Side chains at the interface of a minibinder and an anti-sigma factor antagonist

Target, an anti-sigma factor antagonist from Kibdelosporangium phytohabitans: MKQLLRIAAGQVRAAWVLSVAGEIDLSTVDQLDKAVVAAVNEAAGGLVVLDLTEVTFLSSNGMASLLQGNELAATAGIDVRVVVAASGAVRRALEITGLMEFLAIYPTLSDALTL

Starting binder, 72 residues: PSESLSKKEILRAIIQIAKGLDKKQVKKMAKHLKKKYKNDPEFKKEVKKFKKTFKDLGDDNVDLFLAVLLED

Computed backbone of the complex, before any changes:
């Protein structure tokens, strides 16, 4: 089977939540990009939460997409909060590249949903 | 103890990220990374090495990224 990236979307309280599982790399990043654009369009309450806690790999292409999506949302007046587990491959990638400070990072979905 | 990426590998990853951004994002990222690696001479050495070997290959984002990183 090819790469498996699964994205589920839905309203949770005041936020439009994207739940992402699998690997974000060059072969899957277009799927993530399209989902983020759709979420920005659906976020009636002005908040998108991108839950990456089940993402197992995040490439440089994926990191660029996160930054692009964050900027897209900002231009549309939509806040983006990103959930990244306290440890693991995704957090390490964002820490090593110095990108943690570019995103609103939360350790749990519950934290990200708190206004 | 498996976390250790070399500064060369980190720079290559950052450069790939920059290629996928717009010019405003590239400037923001470069300024942030300049500050983050301010006291890291190994990172600065790798940036200079990359610029020396990176010719005018036509990627404006990489040129902008390097220019901001190396600005005095």
């Amino acid at each position: 089977m090819k790469q498996l990236l699964r994205i589920a979307a839905g309203q949770v309280r005041a936020a439009w939540v994207l739940s992402v599982a699998g690997e974000i790399d060059l072969s899957t990043v277009d799927q993530l990009d399209k989902a983020v654009v759709a979420a920005v369009n659906e976020a009636a309450g002005g908040l998108v939460v991108l839950d990456l806690t089940e993402v197992t790999f995040l490439s440089s292409n994926g990191m660029a997409s996160l930054l692009q999506g964050n900027e897209l949302a900002a231009t549309a007046g939509i806040d983006v909060r990103v959930v990244v587990a306290a440890s693991g491959a995704v957090r390490r990638a964002l820490e090593i590249t110095g990108l943690m400070e570019f995103l609103a990072i939360y350790p749990t979905l519950s934290d990200a949903l708190t206004l | 103890p498996s976390e250790s990426l070399s500064k060369k590998e980190i720079l290559r990853a950052i450069i790939q990220i920059a290629k996928g951004l717009d010019k405003k994002q590239v400037k923001k990222m470069a300024k942030h990374l300049k500050k983050k690696y301010k006291n890291d001479p190994e990172f600065k050495k790798e940036v200079k090495k990359f610029k020396k070997t990176f010719k005018d290959l036509g990627d404006d984002n990489v040129d902008l990224f390097l220019a901001v990183l190396l600005e005095d």

The target site comprises S60, M63, A64, L67, Q68, E71, R92, I96, T97, L99, E101 and F102 in helices, and G98 in a loop. Below, residues numbered 60 and up are the target's; lower numbers are the binder's. All structures and binding outcomes here are predicted, not measured. Each round modifies the reference, the best design so far, and is compared with it.

Q: K36, in the binder's second helix, rests against G98. Would K36M be predicted to bind less well than the starting design?

A: Yes, less well, and the model finds no reliable placement for it. Methionine has similar length but no charge, so this position may need a polar tip.

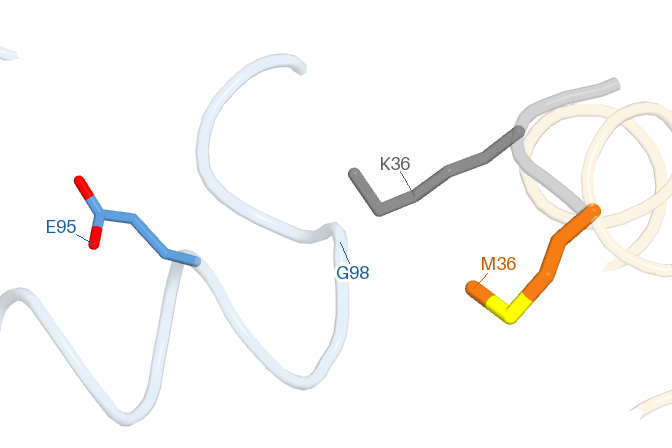
K36M laid onto the earlier pose near target E95 and G98, with the old side chain gray, the new one orange and target residues blue. Each close-up shows one of several predicted models, with close polar atoms joined by dashes; a bond that most other predictions lack is treated as absent in the text.

Q: Neighboring K35 has no lasting target contact. With K35R, would you expect a stronger or weaker binder?

A: Neither; the prediction is comparable. Arginine keeps the charge and also stays clear of the target.

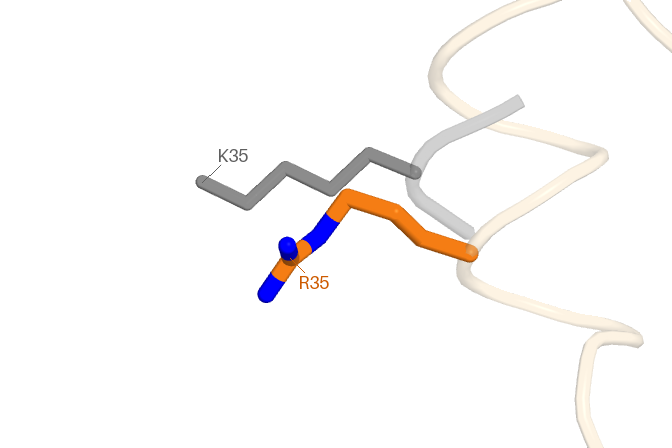
K35R, with no target residue near enough to draw.

Q: L21, in the loop between the first two helices, lies against A64 and L67. Is any binding benefit predicted from L21S?

A: None; it is a predicted liability, with no dependable pose. Small, polar serine probably leaves this hydrophobic patch uncovered.

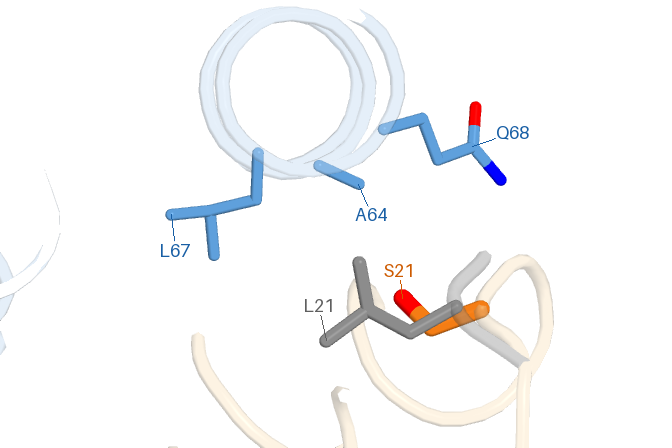
L21S laid onto the earlier pose beside target A64, L67 and Q68.

Q: In the second helix, K28 forms a salt bridge with E71, and M29 contacts L99 and F102. How does K28Y+M29P affect the computed favorability of binding?

A: It goes down, and the docking is uncertain. Tyrosine removes a charge pair and proline tends to break helices; either could be responsible.

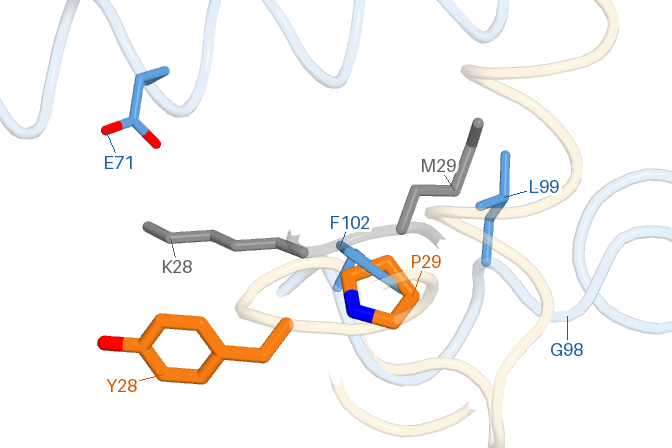
K28Y+M29P laid onto the earlier pose near target E71, L99 and F102.

Q: S2 and R12 have no steady partners, I10 touches I96, and H32 hydrogen-bonds to E101 and the G98 backbone while contacting F102. Is predicted binding worse or better with S2P+I10L+R12E+H32S?

A: Neither. P2 and E12 stay unengaged, L10 reaches I96 and T97, and S32 retains the E101 bond and F102 contact. Both S32 and K36 lack contact with G98, which suggests that touching it is dispensable.

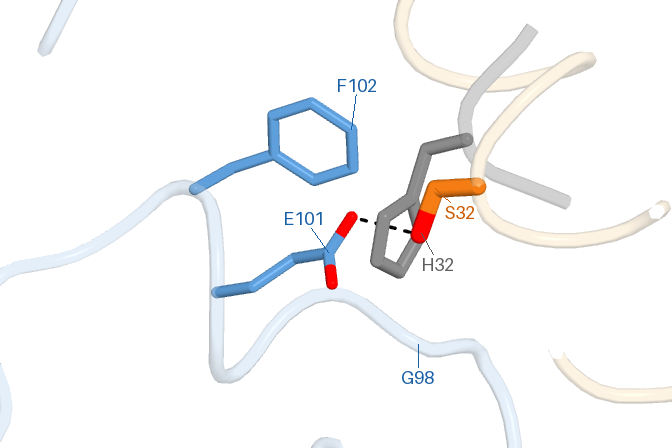
H32S with target G98, E101 and F102.

Q: E3 grazes R92, I10 meets I96, K28 pairs with E71, and L33 brushes T97 and G98. Would E3I+I10A+K28N+L33M be expected to bind less well?

A: Yes, and no trustworthy pose emerges. Losing the K28 charge or shrinking position 10 could matter, but the substitutions are not separated.

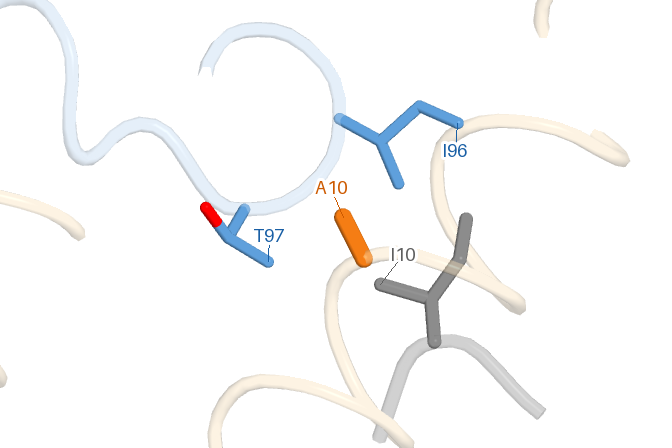
I10A with target I96 and T97.

Q: L21 still covers A64 and L67. Would you expect L21Y to make a stronger or weaker binder?

A: Weaker by prediction, without a settled pose. Since serine also does worse, this spot seems to favor a medium-sized aliphatic side chain.

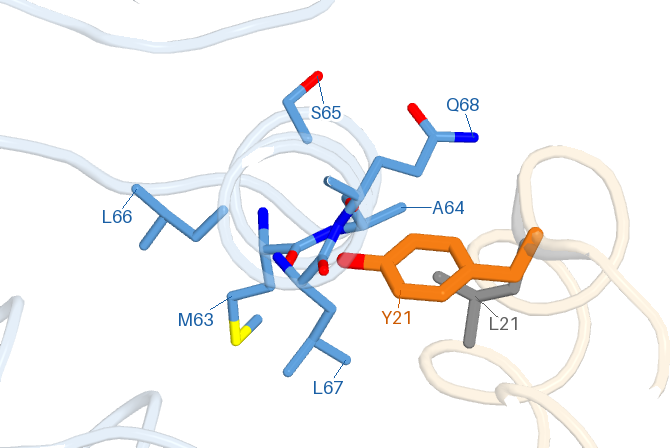
L21Y laid onto the earlier pose by target residues M63 through Q68.

Q: A13, in the first helix, hardly reaches S60 and T97, while M29 lies on L99 and F102. Any predicted benefit from A13L+M29V?

A: Yes, a predicted benefit, and this becomes the reference. L13 sits against S60, M63 and T97, and V29 keeps methionine's partners. L21 gains Q68 as G20 loses its backbone bond there. Leucine plausibly fills space that alanine leaves empty, though valine may contribute.

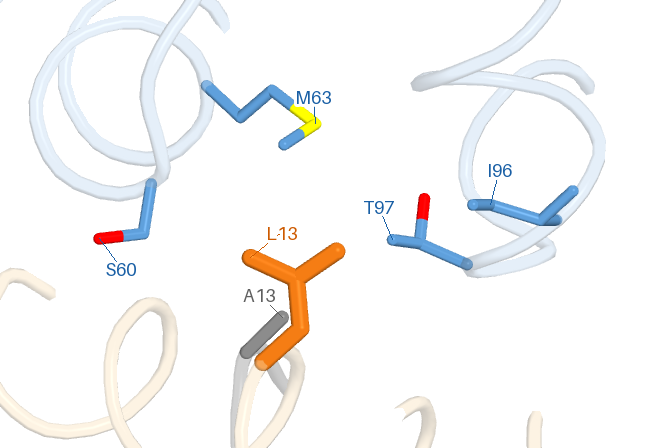
A13L with target S60, M63, I96 and T97.

Q: L13 now contacts S60, M63 and T97. How does L13I affect the modelled favorability of binding?

A: It is essentially unaffected. Isoleucine only skims those residues, so the exact fit appears to have some latitude.

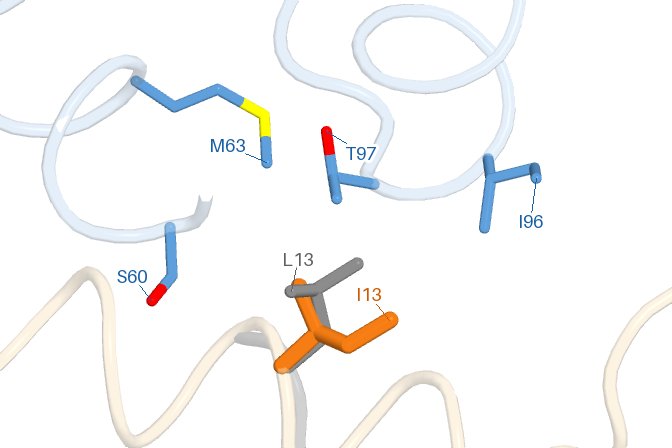
L13I with target S60, M63, I96 and T97.

Q: I10 now just grazes I96, and K24, in the second helix, forms a salt bridge with E71. Is predicted binding worse or better with I10T+K24H?

A: Neither; it is about the same. T10 meets I96 and H24 leans on E71, so this particular salt bridge seems replaceable.

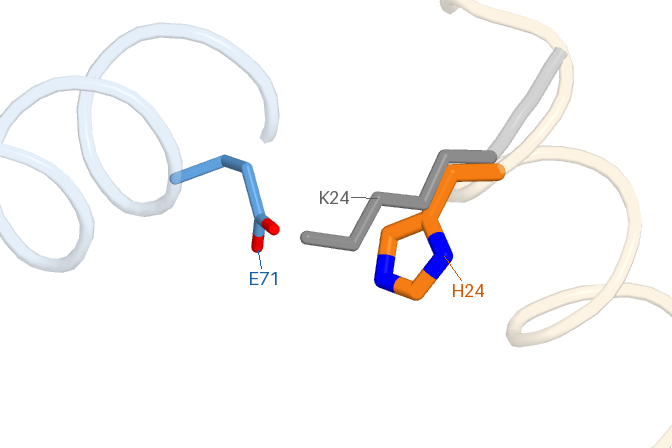
K24H with target E71.

Q: E3, near the binder's N-terminus, now has no steady partner. Would E3Q be predicted to bind less well?

A: No, about as well. Q3 makes a backbone hydrogen bond with R92, which apparently adds little.

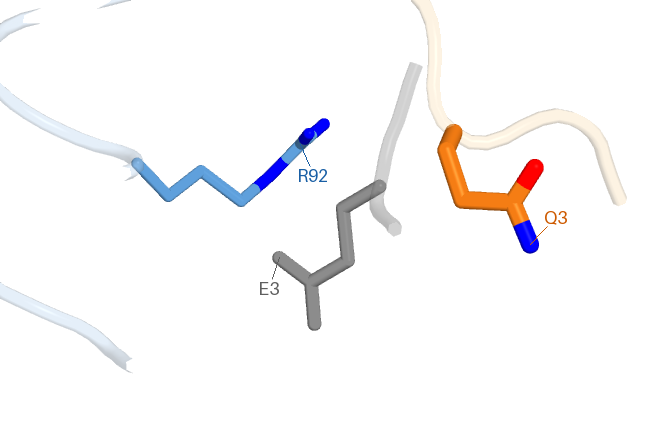
E3Q with target R92.

Q: E3 is free, I10 grazes I96, H32 engages G98, E101 and F102, and K36 touches G98. Would you expect E3S+I10L+H32S+K36R to give a stronger or weaker binder?

A: Stronger by prediction, making it the new reference. S3 forms a backbone bond with R92, L10 contacts I96, S32 keeps E101 and F102, and R36 hydrogen-bonds to the I96 backbone. L13 loses M63 and Q25 loses Q68. Arginine's polar tip may help, consistent with the K36M result, but no substitution is isolated.

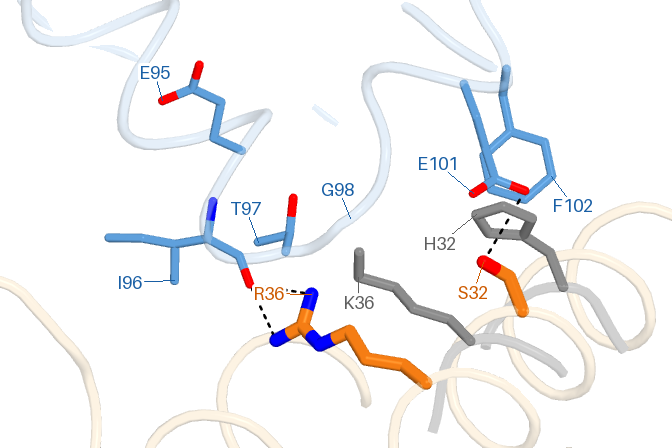
H32S+K36R with target I96, G98, E101 and F102.

Q: Q25, in the second helix, touches L67 and hydrogen-bonds to its backbone. Any predicted benefit from Q25L?

A: Yes, a predicted benefit, and it is carried forward. L25 lies across L67, Q68 and E71, while D22 gains a hydrogen bond to Q68 and K28 regains its E71 salt bridge. Nonpolar packing here, with those neighboring gains, seems to outweigh glutamine's bond.

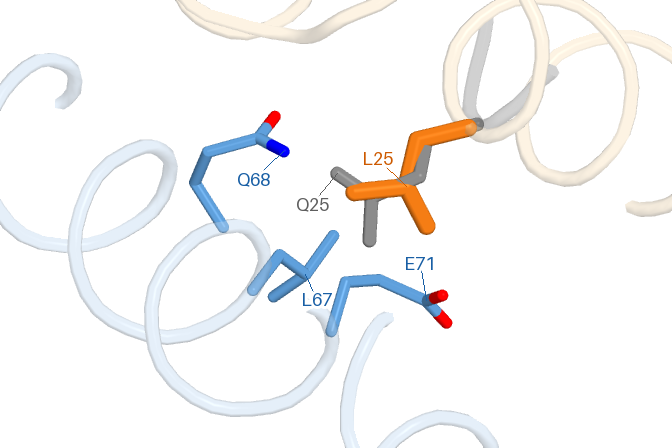
Q25L with target L67, Q68 and E71.

Q: K8, in the first helix, makes no steady contact. How does K8R affect the computed favorability of binding?

A: It hardly moves. R8 also stays off the target. Elsewhere, Q68 gains contact with L21 and loses a hydrogen bond with D22.

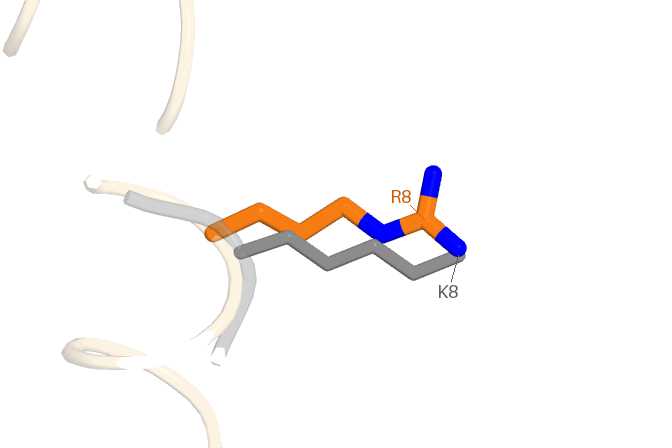
K8R, with no target residue close enough to show.

Q: S3 brushes R92, and K28 pairs with E71. Is predicted binding worse or better with S3E+K28F?

A: Much worse, with no credible pose. Glutamate at position 3 is tolerated in earlier references, so suspicion falls on losing K28's charge, although K28 is never changed alone.

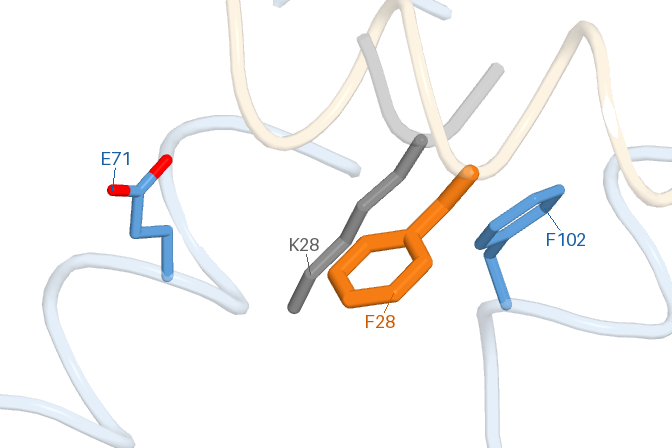
K28F with target E71 and F102.

Q: L10 grazes I96 and T97, L13 touches T97, L21 covers A64 and L67, and loop residue D22 hydrogen-bonds to Q68. Would L10F+L13G+L21F+D22Q be expected to bind less well?

A: Yes, far less well, and the model cannot place it securely. Glycine removes packing and may loosen the helix, while F21 echoes the unfavorable tyrosine. The blame cannot be divided.

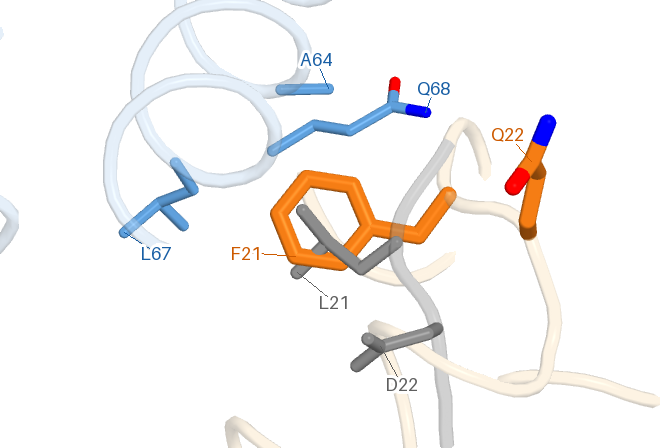
L21F+D22Q with target A64, L67 and Q68.

Q: I14, in the first helix, skims T97, and P41, in the third, has no steady partner. Would you expect I14L+P41K to make a stronger or weaker binder?

A: Neither; the prediction is comparable. L14 settles against T97 and K41 stays free. L13 gains M63 and R36 gains G98, but K24 loses its salt bridge and V29 loses L99, so the shifts may cancel.

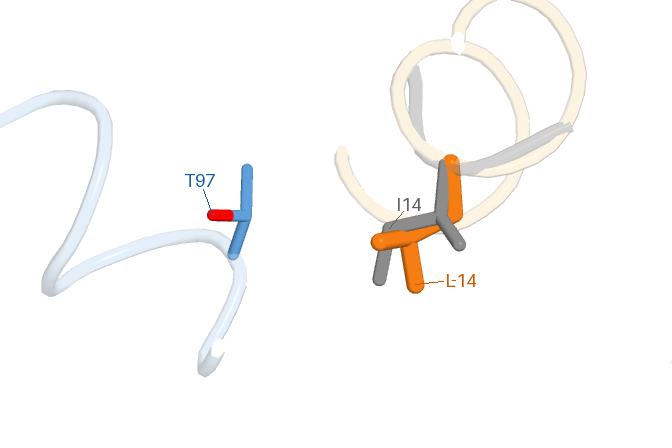
I14L with target T97.

Q: L5 contacts I96, L10 grazes I96 and T97, L25 spans L67, Q68 and E71, and S32 bonds to E101 beside F102. Any predicted benefit from L5V+L10Q+L25F+S32P?

A: None; it is a large predicted liability. V5 keeps I96 and Q10 meets T97, but F25 trades L67 for L72, and P32 lacks the E101 bond. Despite new contacts elsewhere, I17 loses L99, L21 loses L67 and D22 loses a Q68 bond. A bulky ring and a proline within the second helix may together shift the fit.

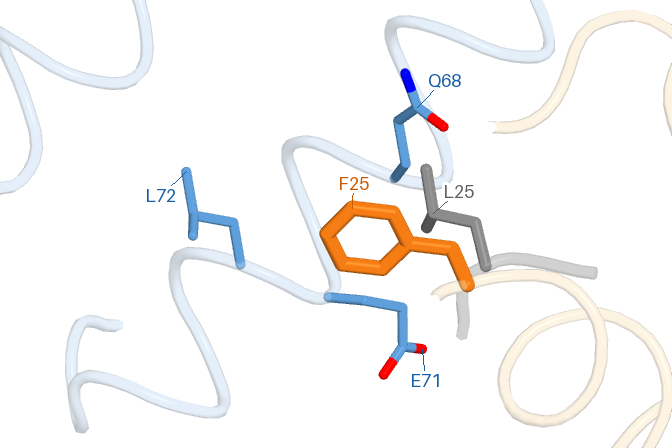
L25F with target Q68, E71 and L72, the old binder laid onto the new pose.

Q: L10 and I14 lightly touch the I96–T97 patch, D22 bonds to Q68 through backbone and side chain, and K24 pairs with E71. How does L10M+I14L+D22Q+K24M affect the computed favorability of binding?

A: It drops sharply. M10 meets I96 and L14 reaches T97 and L99, but Q22 keeps only the backbone bond, M24 disengages, and V29 loses L99. Losing both polar contacts may matter, yet each disappears harmlessly in another round, so the contacts do not fully explain the drop.

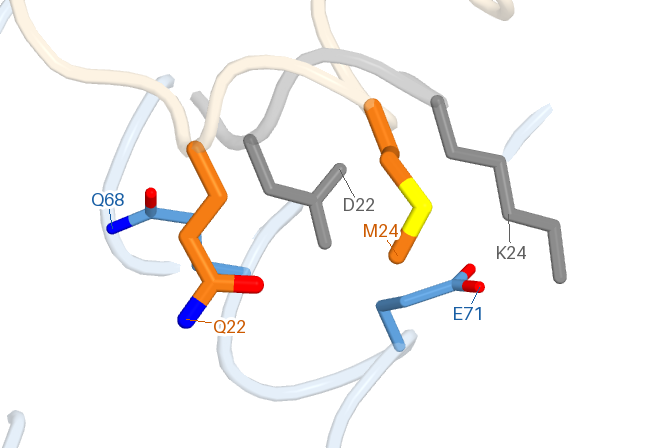
D22Q+K24M with target Q68 and E71.

The best design is the reference established by Q25L, carrying E3S+I10L+A13L+Q25L+M29V+H32S+K36R. It is predicted to bind far better than the start, with a confidently modelled interface.

Final binder: PSSSLSKKELLRLIIQIAKGLDKKLVKKVAKSLKKRYKNDPEFKKEVKKFKKTFKDLGDDNVDLFLAVLLED

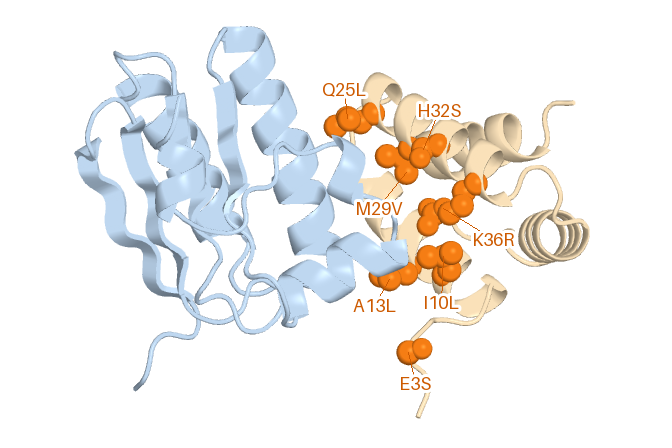
The final complex, with the target pale blue, the binder pale orange and side chains that differ from the start as orange spheres.

The predictions favor an aliphatic core: L5 on I96, leucine or isoleucine at 13 near T97, L21 on A64 and L67, L25 across L67, Q68 and E71, and V29 on L99 and F102. I17, never varied, spans S60, M63, A64, T97 and L99. Around this core they favor polar partners: D22 for Q68, K28 and more loosely K24 for E71, a hydrogen-bonding residue at 32 for E101, and lysine or arginine at 36. They disfavor serine or aromatic rings at 21 and methionine at 36. On evidence from combined substitutions only, they also argue against uncharged residues at 28, glutamine at 22, phenylalanine at 25, and proline or glycine in the contacting helices.